An aspartate on a strand of the target, flanked by a histidine and a patch of hydrophobic side chains, marks the site considered here. The target is an AA1-like domain-containing protein from Aspergillus, and the binder is a helical minibinder of 63 residues. Nothing has been assayed: all structures and effects on binding are computed predictions.

Target sequence: MKPTTIATLLATAATAAAAASPVVLPRASGPFQLSDISAQVSTTTNTGSMYLIVVDTNEHDIATGCNVTWTPTPGLTPGTVVPCDYAAYALSFPDGLYADIADIYLVIETTAENILSESANITLDAAASDSPWICGGVEEGVGETKCEYDGFVDVVVGSGV

Starting binder sequence: NEEREKIRELYRETIRFLRKEGKTAEFFEFIEKFTPEEFDEIFQKYSNASFEEIFNKVKEKAQ

Modelled complex:
């Protein structure tokens, strides 16, 4: 048996212990709870819209609606920030937002100094097995797509502890 | 817990109401004058009130 229990490398545990130092206790341990998520696109009129409700379980369950409108062509530039109805919260789309709404990568962030610094993300992928992102209601050849999220979803907030 | 879940649902229902009535922008102009904690105190205090009553109370306190 080797005394290699280099488990001592666990000594990096000092780093973990330092992380446990109570300089400032983060409050963000709960999720954002998203609901009423929907999107639709018409390539005939070149219009897109998206809506959701965000509940911040770390800020006394304060809630806001978020609306996005865009032109599918040329699309919403990657990283564009869209304030929610309560502007302390904003959406962004790191991969942009175009005509194909069956696959959306969405970030929700806080933007105000008077609330916790929080960030969360979600992928809405209709192609995933048993996906709750349900796209339909599109007539063939019409160029319209409608998607809705079935139910609500908790997304992990990036202020980890 | 069960009480917080009721408050969350009240918040969501209020958001849906504001959207249906076209009052969302007006409401959030008022609410930006409060901290999230102050806002939650209004919802807790008026948790049995109608959404219109909550809207009017928020408006009153923002003035």
């Amino acid at each position: 048996m080797k005394p290699t229990t280099i488990a001592t490398l666990l000594a990096t545990a000092a780093t973990a212990a330092a992380a446990a130092s109570p300089v400032v206790l983060p409050r963000a341990s709960g999720p954002f709870q998203l609901s009423d998520i929907s999107a639709q696109v018409s390539t005939t009129t070149n219009t897109g819209s998206m809506y959701l409700i965000v509940v911040d379980t770390n800020e006394h369950d304060i809630a806001t609606g978020c609306n996005v409108t865009w032109t599918p062509t040329p699309g919403l530039t990657p990283g564009t920030v869209v304030p929610c109805d309560y502007a302390a919260y904003a959406l962004s789309f790191p991969d942009g937002l175009y005509a194909d709404i069956a696959d959306i990568y969405l970030v929700i962030e806080t933007t105000a100094e008077n609330i916790l610094s929080e960030s969360a993300n979600i992928t809405l992928d209709a192609a995933a097995s048993d996906s709750p992102w349900i796209c339909g209601g599109v007539e063939e050849g019409v160029g319209e797509t409608k998607c809705e999220y079935d139910g609500f979803v908790d997304v992990v907030v990036g202020s980890g502890v | 817990n069960e009480e917080r879940e009721k408050i969350r649902e009240l918040y969501r229902e209020t958001i849906r109401f504001l959207r249906k009535e076209g009052k969302t922008a007006e409401f959030f102009e008022f609410i930006e004058k409060f901290t999230p904690e102050e806002f939650d105190e209004i919802f807790q205090k008026y948790s049995n009130a109608s959404f219109e009553e909550i809207f009017n109370k928020v408006k009153e306190k923002a003035q």

That aspartate is target D61, which forms salt bridges with R4 and R8 on the binder's helix 1. This helix lies across the target's strands, helix 2 meets target D85 and Y86, and helix 3 sits by target H60 and I62. Mutations are always in the binder, and residues belong to it unless marked as the target's. Each design is made from the running best, initially the starting binder, and compared with it.

Do R12S and R16V confer improved recognition of the target?

Result: No, predicted recognition worsens greatly. On helix 1, R12 hydrogen-bonds to target Q33 and rests against target V55, while R16 forms a salt bridge with target D36. The variant cannot be placed reliably. Serine and valine may be too short to reach these partners, but neither mutation is tested alone.

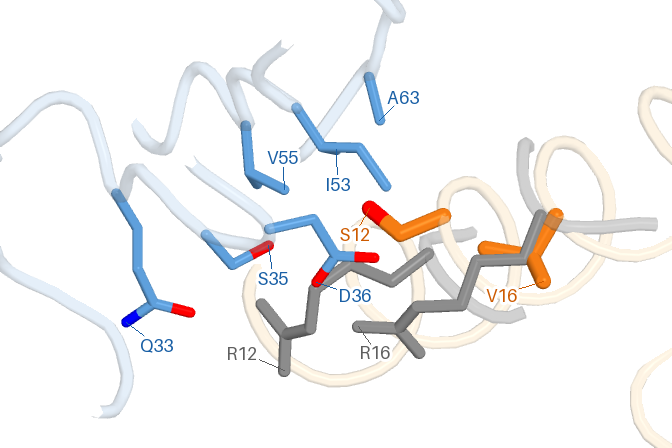
R12S and R16V laid onto the earlier pose, with old side chains gray, new ones orange and target residues, including Q33, D36 and V55, blue. Each close-up shows one of several predicted models, with close polar atoms joined by dashes; only those that persist from model to model count as bonds in the text.

If Y11Q and R12K were the only differences from the running best, would binding remain the same?

Result: No, it is predicted to increase. On helix 1, Y11 lies against target D61 and A63, whereas Q11 hydrogen-bonds to the backbone of target H60, D61 and A63. K12 keeps the arginine's contacts with target Q33 and V55, and R4 loses its hydrogen bond to target H60. The new backbone bonds plausibly help, though the credit belongs to the pair. This design becomes the running best.

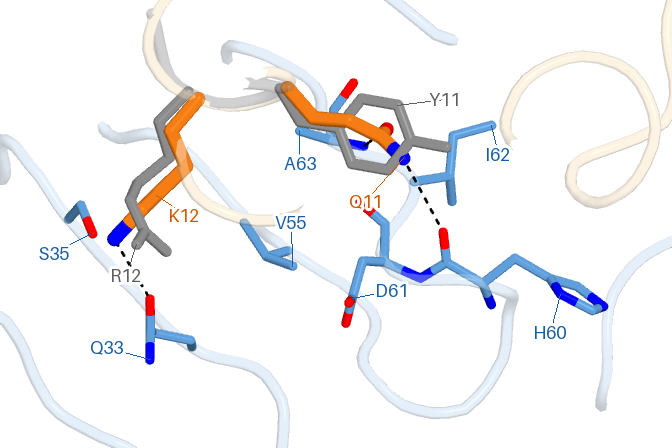
Y11Q and R12K beside target Q33, V55, H60, D61 and A63.

Is the E37W variant likely to gain or lose affinity for the target?

Result: Likely neither; predicted affinity holds. Glutamate and tryptophan both lean on target H60 from helix 3, so the large ring appears to add little. The mutation is not kept.

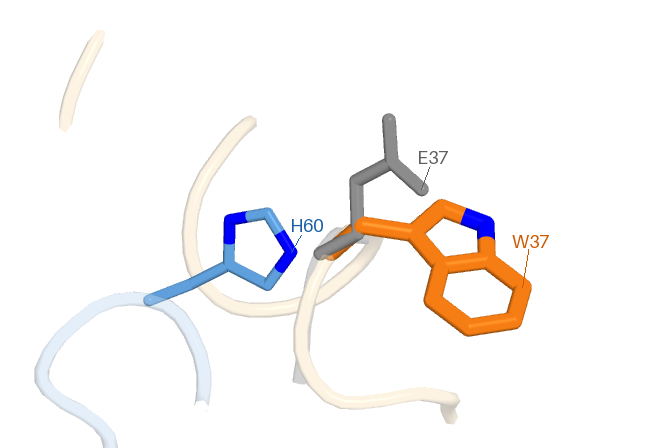
E37W beside target H60.

Do Q11D and K12E improve recognition of the target?

Result: No, modelled recognition falls sharply. Q11 bonds to the backbone around target D61, and K12 to target Q33, but their replacements leave no dependable pose. Acidic side chains on this face of helix 1 may be repelled by target D61 and D36.

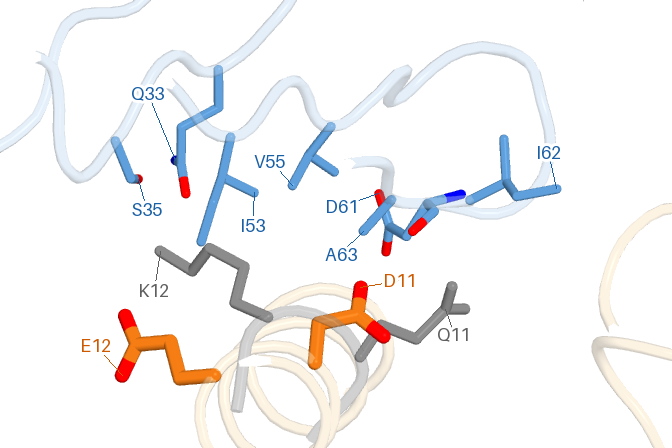
Q11D and K12E laid onto the earlier pose, near target Q33, V55, D61 and A63.

With R8E and E37H as the only changes, would binding remain the same?

Result: No, a large decrease is predicted. On helix 1, E8 still touches target V55 and gains a hydrogen bond to target Q33, but the salt bridge with target D61 gives way to neighbouring negative charges. H37 only grazes target H60. Repulsion is a likely cause, although R8E is not isolated.

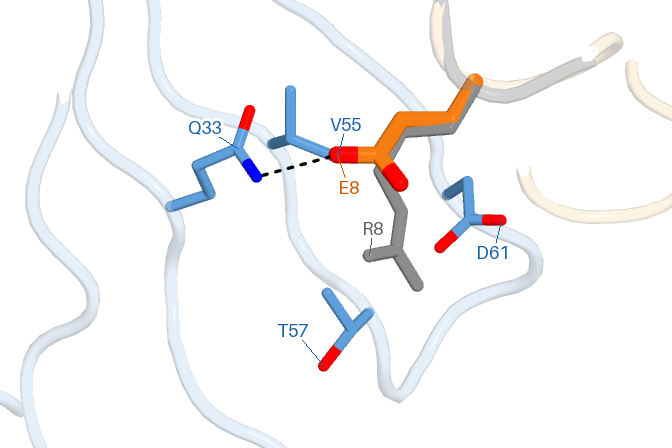
R8E with target Q33, V55, T57 and D61.

Is a design with I15Y and E37Y likely to gain or lose affinity?

Result: Neither; computed affinity is about level. I15, on helix 1, nestles against target I53, A63 and T64. Y15 leaves target A63, reaches target Y51 and hydrogen-bonds to target D85 and the backbone of target G65. Meanwhile Q11 loses its bonds to target D61 and A63, and Y37 scarcely meets target H60. Gains and losses may cancel, and neither mutation is kept.

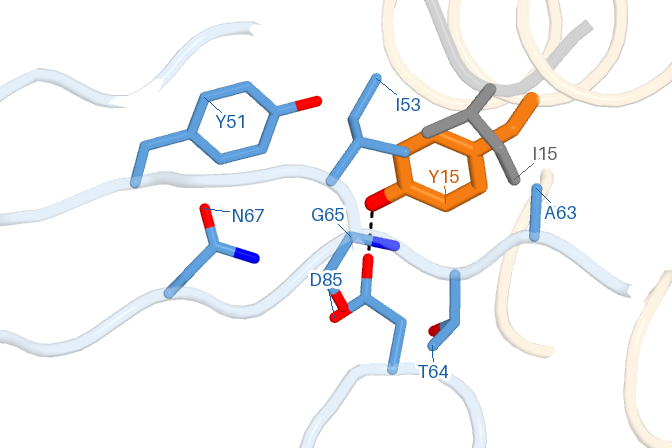
I15Y among target Y51, I53, T64, G65 and D85.

Do I31D and F34Y confer better recognition?

Result: No, predicted recognition is far poorer. I31, on helix 2, contacts target I62 and Y86, and F34, in the following loop, brushes target Y86. The variant adopts a different pose in which neither new residue holds a steady contact. A carboxylate probably suits those hydrophobic neighbours poorly, though F34Y may contribute.

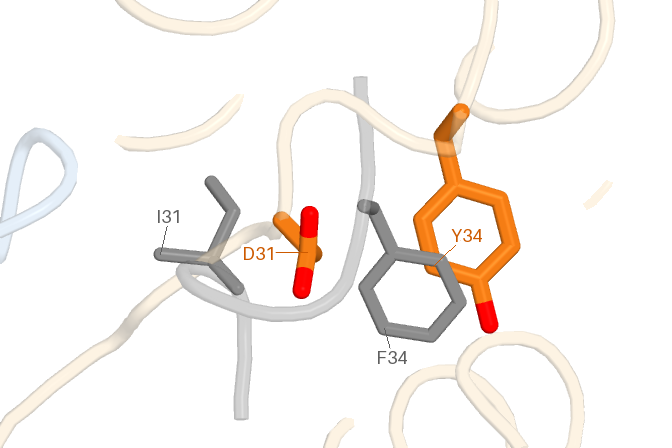
I31D and F34Y, with the old binder laid onto the new pose and no target residue close enough to draw.

If I15V and F28H were the only differences, would binding stay the same?

Result: Yes, predicted binding is about the same. V15 keeps isoleucine's contacts with target I53, A63 and T64. On helix 2, F28 covers target T64, D85 and Y86; H28 retains only target D85 but hydrogen-bonds to its backbone, perhaps offsetting the lost packing. Neither mutation is carried forward.

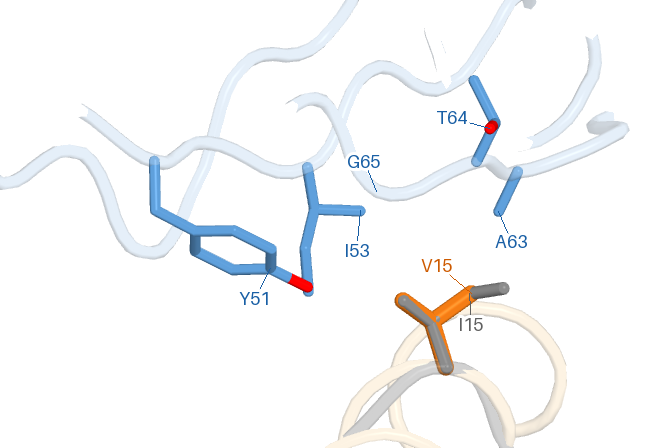
I15V beside target I53, A63 and T64.

Is the variant with R8Y and E37Y likely to gain or lose affinity?

Result: It is predicted to lose a great deal. Y8 replaces the salt bridge to target D61 with a hydrogen bond, and Y37 only skims target H60. The pose shifts, Q11 loses its bonds to target H60 and A63, and D40 approaches the like charge of target D61. The rigid ring at position 8 may displace the binder, though it is not tested alone.

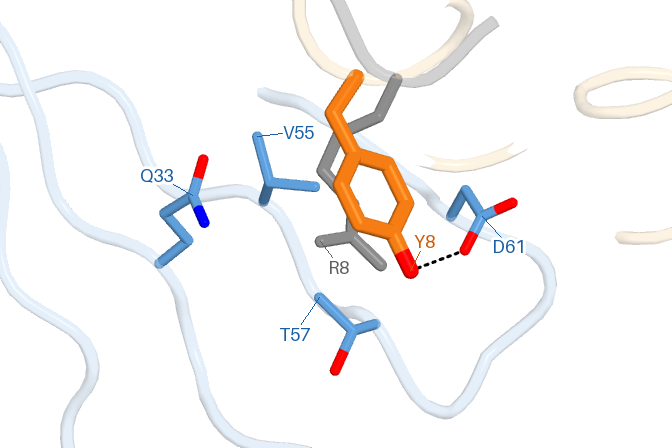
R8Y with target Q33, V55, T57 and D61.

Does T24H improve recognition of the target?

Result: No, recognition is expected to worsen. T24, on helix 2, sits against target D85, which histidine hardly touches. E32 gains a hydrogen bond to the backbone of target A87, but Q11 loses its bond to target H60 and I31 parts from target I62. The ring may fit less well than compact threonine.

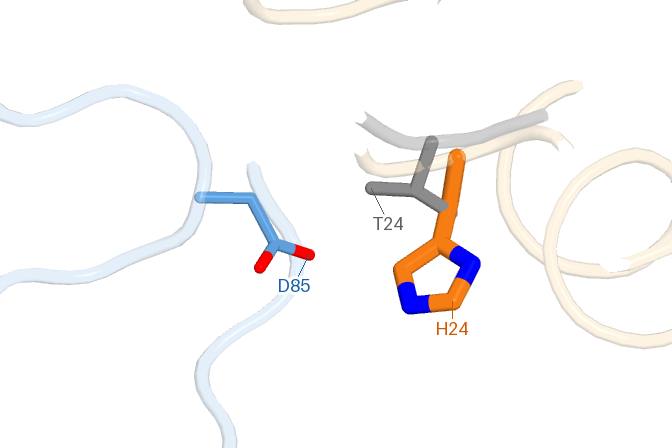
T24H beside target D85.

If Q11K were the only difference from the running best, would binding remain the same?

Result: No, computed binding increases. K11 preserves the hydrogen bonds to the backbone of target H60 and D61, and rests on target A63 instead of bonding to it. R4 gains a bond to the backbone of target T57. A positive charge probably suits this acidic stretch of the target. This design becomes the running best.

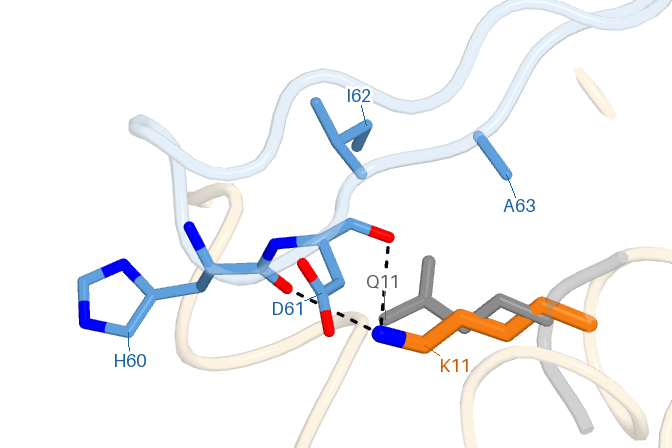
Q11K beside target H60, D61, I62 and A63.

Is a design with R8H and R19F likely to gain or lose affinity?

Result: A large loss is predicted. R8 pairs with target D61, and R19, further along helix 1, lies on target Y51. The variant has no trustworthy pose, so its contacts cannot explain the loss. Removing two positive charges facing an acidic surface may be responsible, as may a ring at position 8.

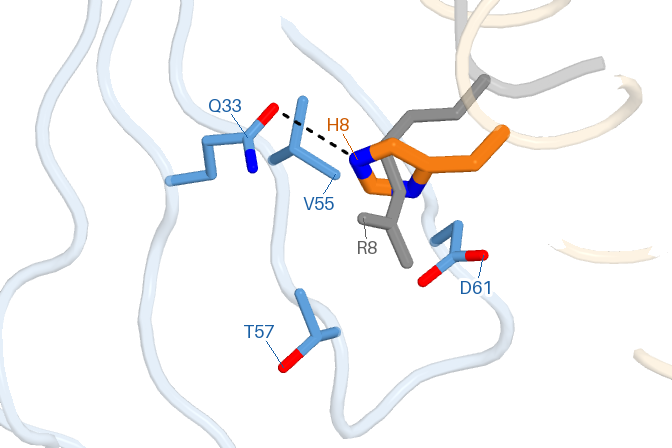
R8H near target Q33, V55, T57 and D61.

Do F34L and F39V confer improved recognition?

Result: Yes, modelled recognition improves. L34 brushes target Y86 and V39, on helix 3, meets target I62, just as the phenylalanines do. Elsewhere, F28 gains contact with target A63 and P36 with target H60, while T24 leaves target D85. Smaller side chains may let the helices settle more snugly. Both mutations enter the running best.

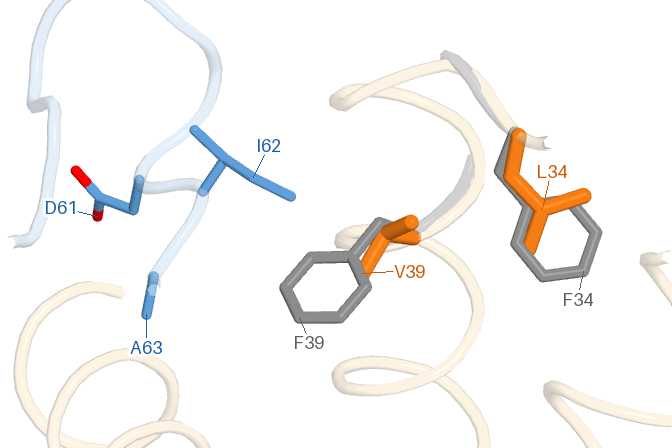
F39V and F34L with target D61, I62 and A63.

With I31Q as the only change, would binding remain the same?

Result: Yes, little change is expected. In the running best, I31 touches target Y86; Q31 touches target I62 instead. The position appears to tolerate an uncharged polar side chain long enough to pack. Isoleucine stays.

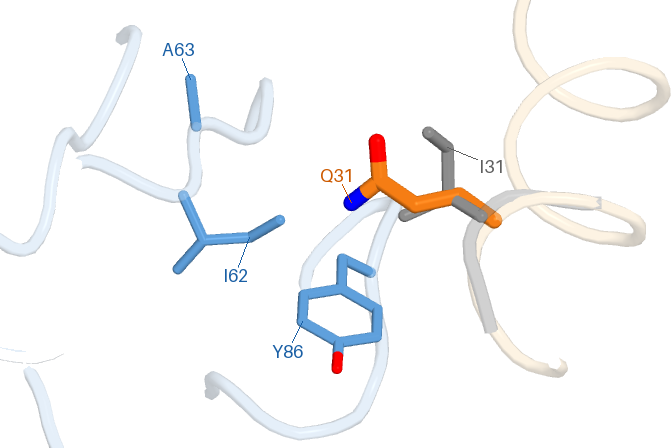
I31Q beside target I62, A63 and Y86.

Is the R8N variant likely to gain or lose affinity?

Result: Likely neither; computed affinity holds. N8 touches and hydrogen-bonds to target D61 in place of arginine's salt bridge. Positive charge thus seems dispensable here, and the earlier losses may owe more to repulsion, ring shape or the accompanying mutations. Arginine stays.

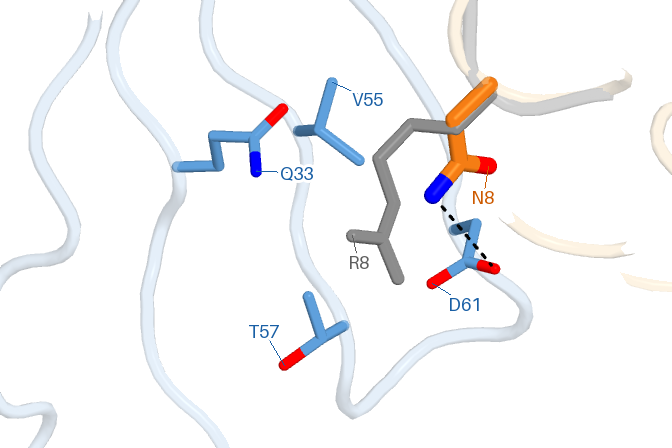
R8N with target Q33, V55, T57 and D61.

Does K12R improve recognition of the target?

Result: No, predicted recognition is essentially unaffected. Both side chains hydrogen-bond to target Q33 and lie across target I53 and V55. Arginine gives up target S35 and reaches target F152. Their equivalence suggests that Y11Q mattered more in the earlier pair. Lysine stays.

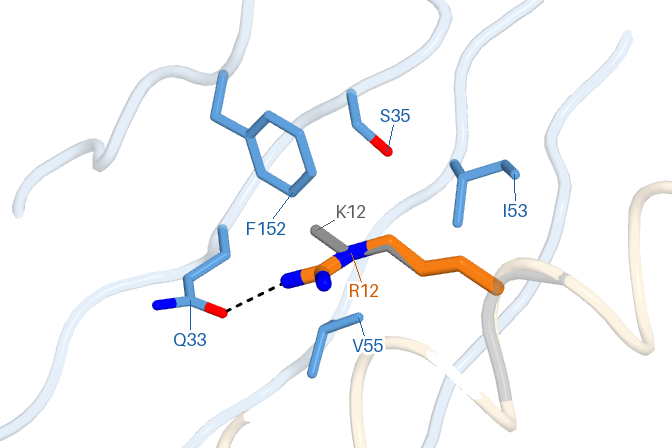
K12R among target Q33, S35, I53, V55 and F152.

If K11F and F28N were the only differences, would binding remain the same?

Result: Yes, modelled binding is about level. F11 trades lysine's backbone bonds for packing against target I62 and A63. N28 keeps target D85 and Y86 but loses target A63 and T64. The new hydrophobic contact may compensate for these losses. Neither mutation is kept.

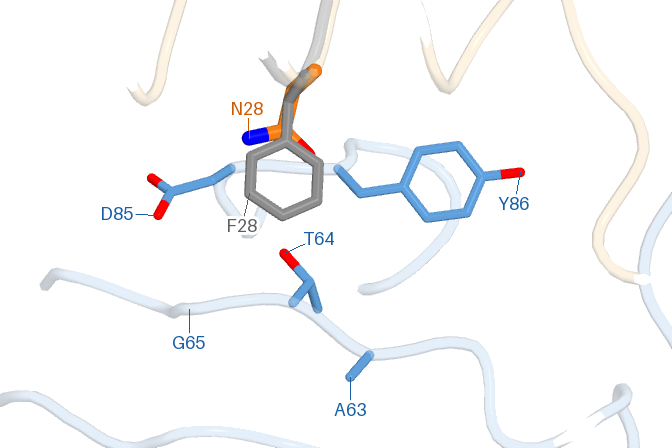
F28N beside target A63, T64, D85 and Y86.

The best design overall carries Y11K, R12K, F34L and F39V. Its interface is confidently modelled, and it is predicted to bind far better than the starting binder.

Final binder sequence: NEEREKIRELKKETIRFLRKEGKTAEFFEFIEKLTPEEVDEIFQKYSNASFEEIFNKVKEKAQ

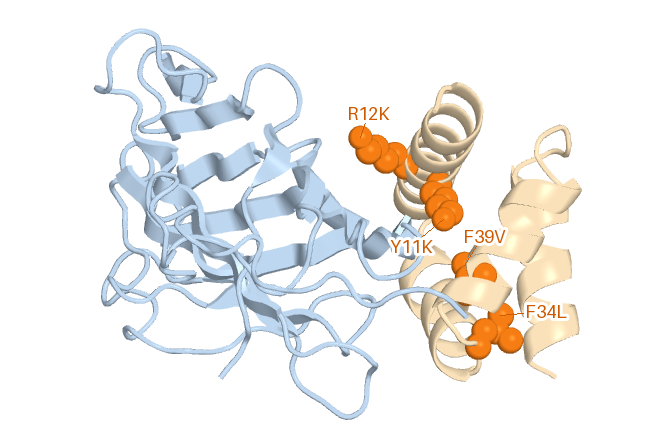
The final complex, with the target pale blue, the binder pale orange and side chains that differ from the start as orange spheres.

The predictions favor a positively charged face on helix 1. R4 and R8 pair with target D61, and R16 with target D36, although asparagine also serves at position 8. Position 11 does well with lysine bonding to the backbone of target H60 and D61, and position 12 with lysine or arginine reaching over target V55 to target Q33. A hydrophobic side chain at position 15 covers target I53.

On the other helices, the predictions favor F28 and an uncharged residue at position 31 near target Y86, threonine over histidine at 24, and the smaller hydrophobic pair of leucine and valine at 34 and 39. Extra bulk at 37 brings no evident benefit. The features to avoid, each seen only in paired mutations, are acidic residues at 8, 11, 12 or 31, rings at 8, and short side chains at both 12 and 16.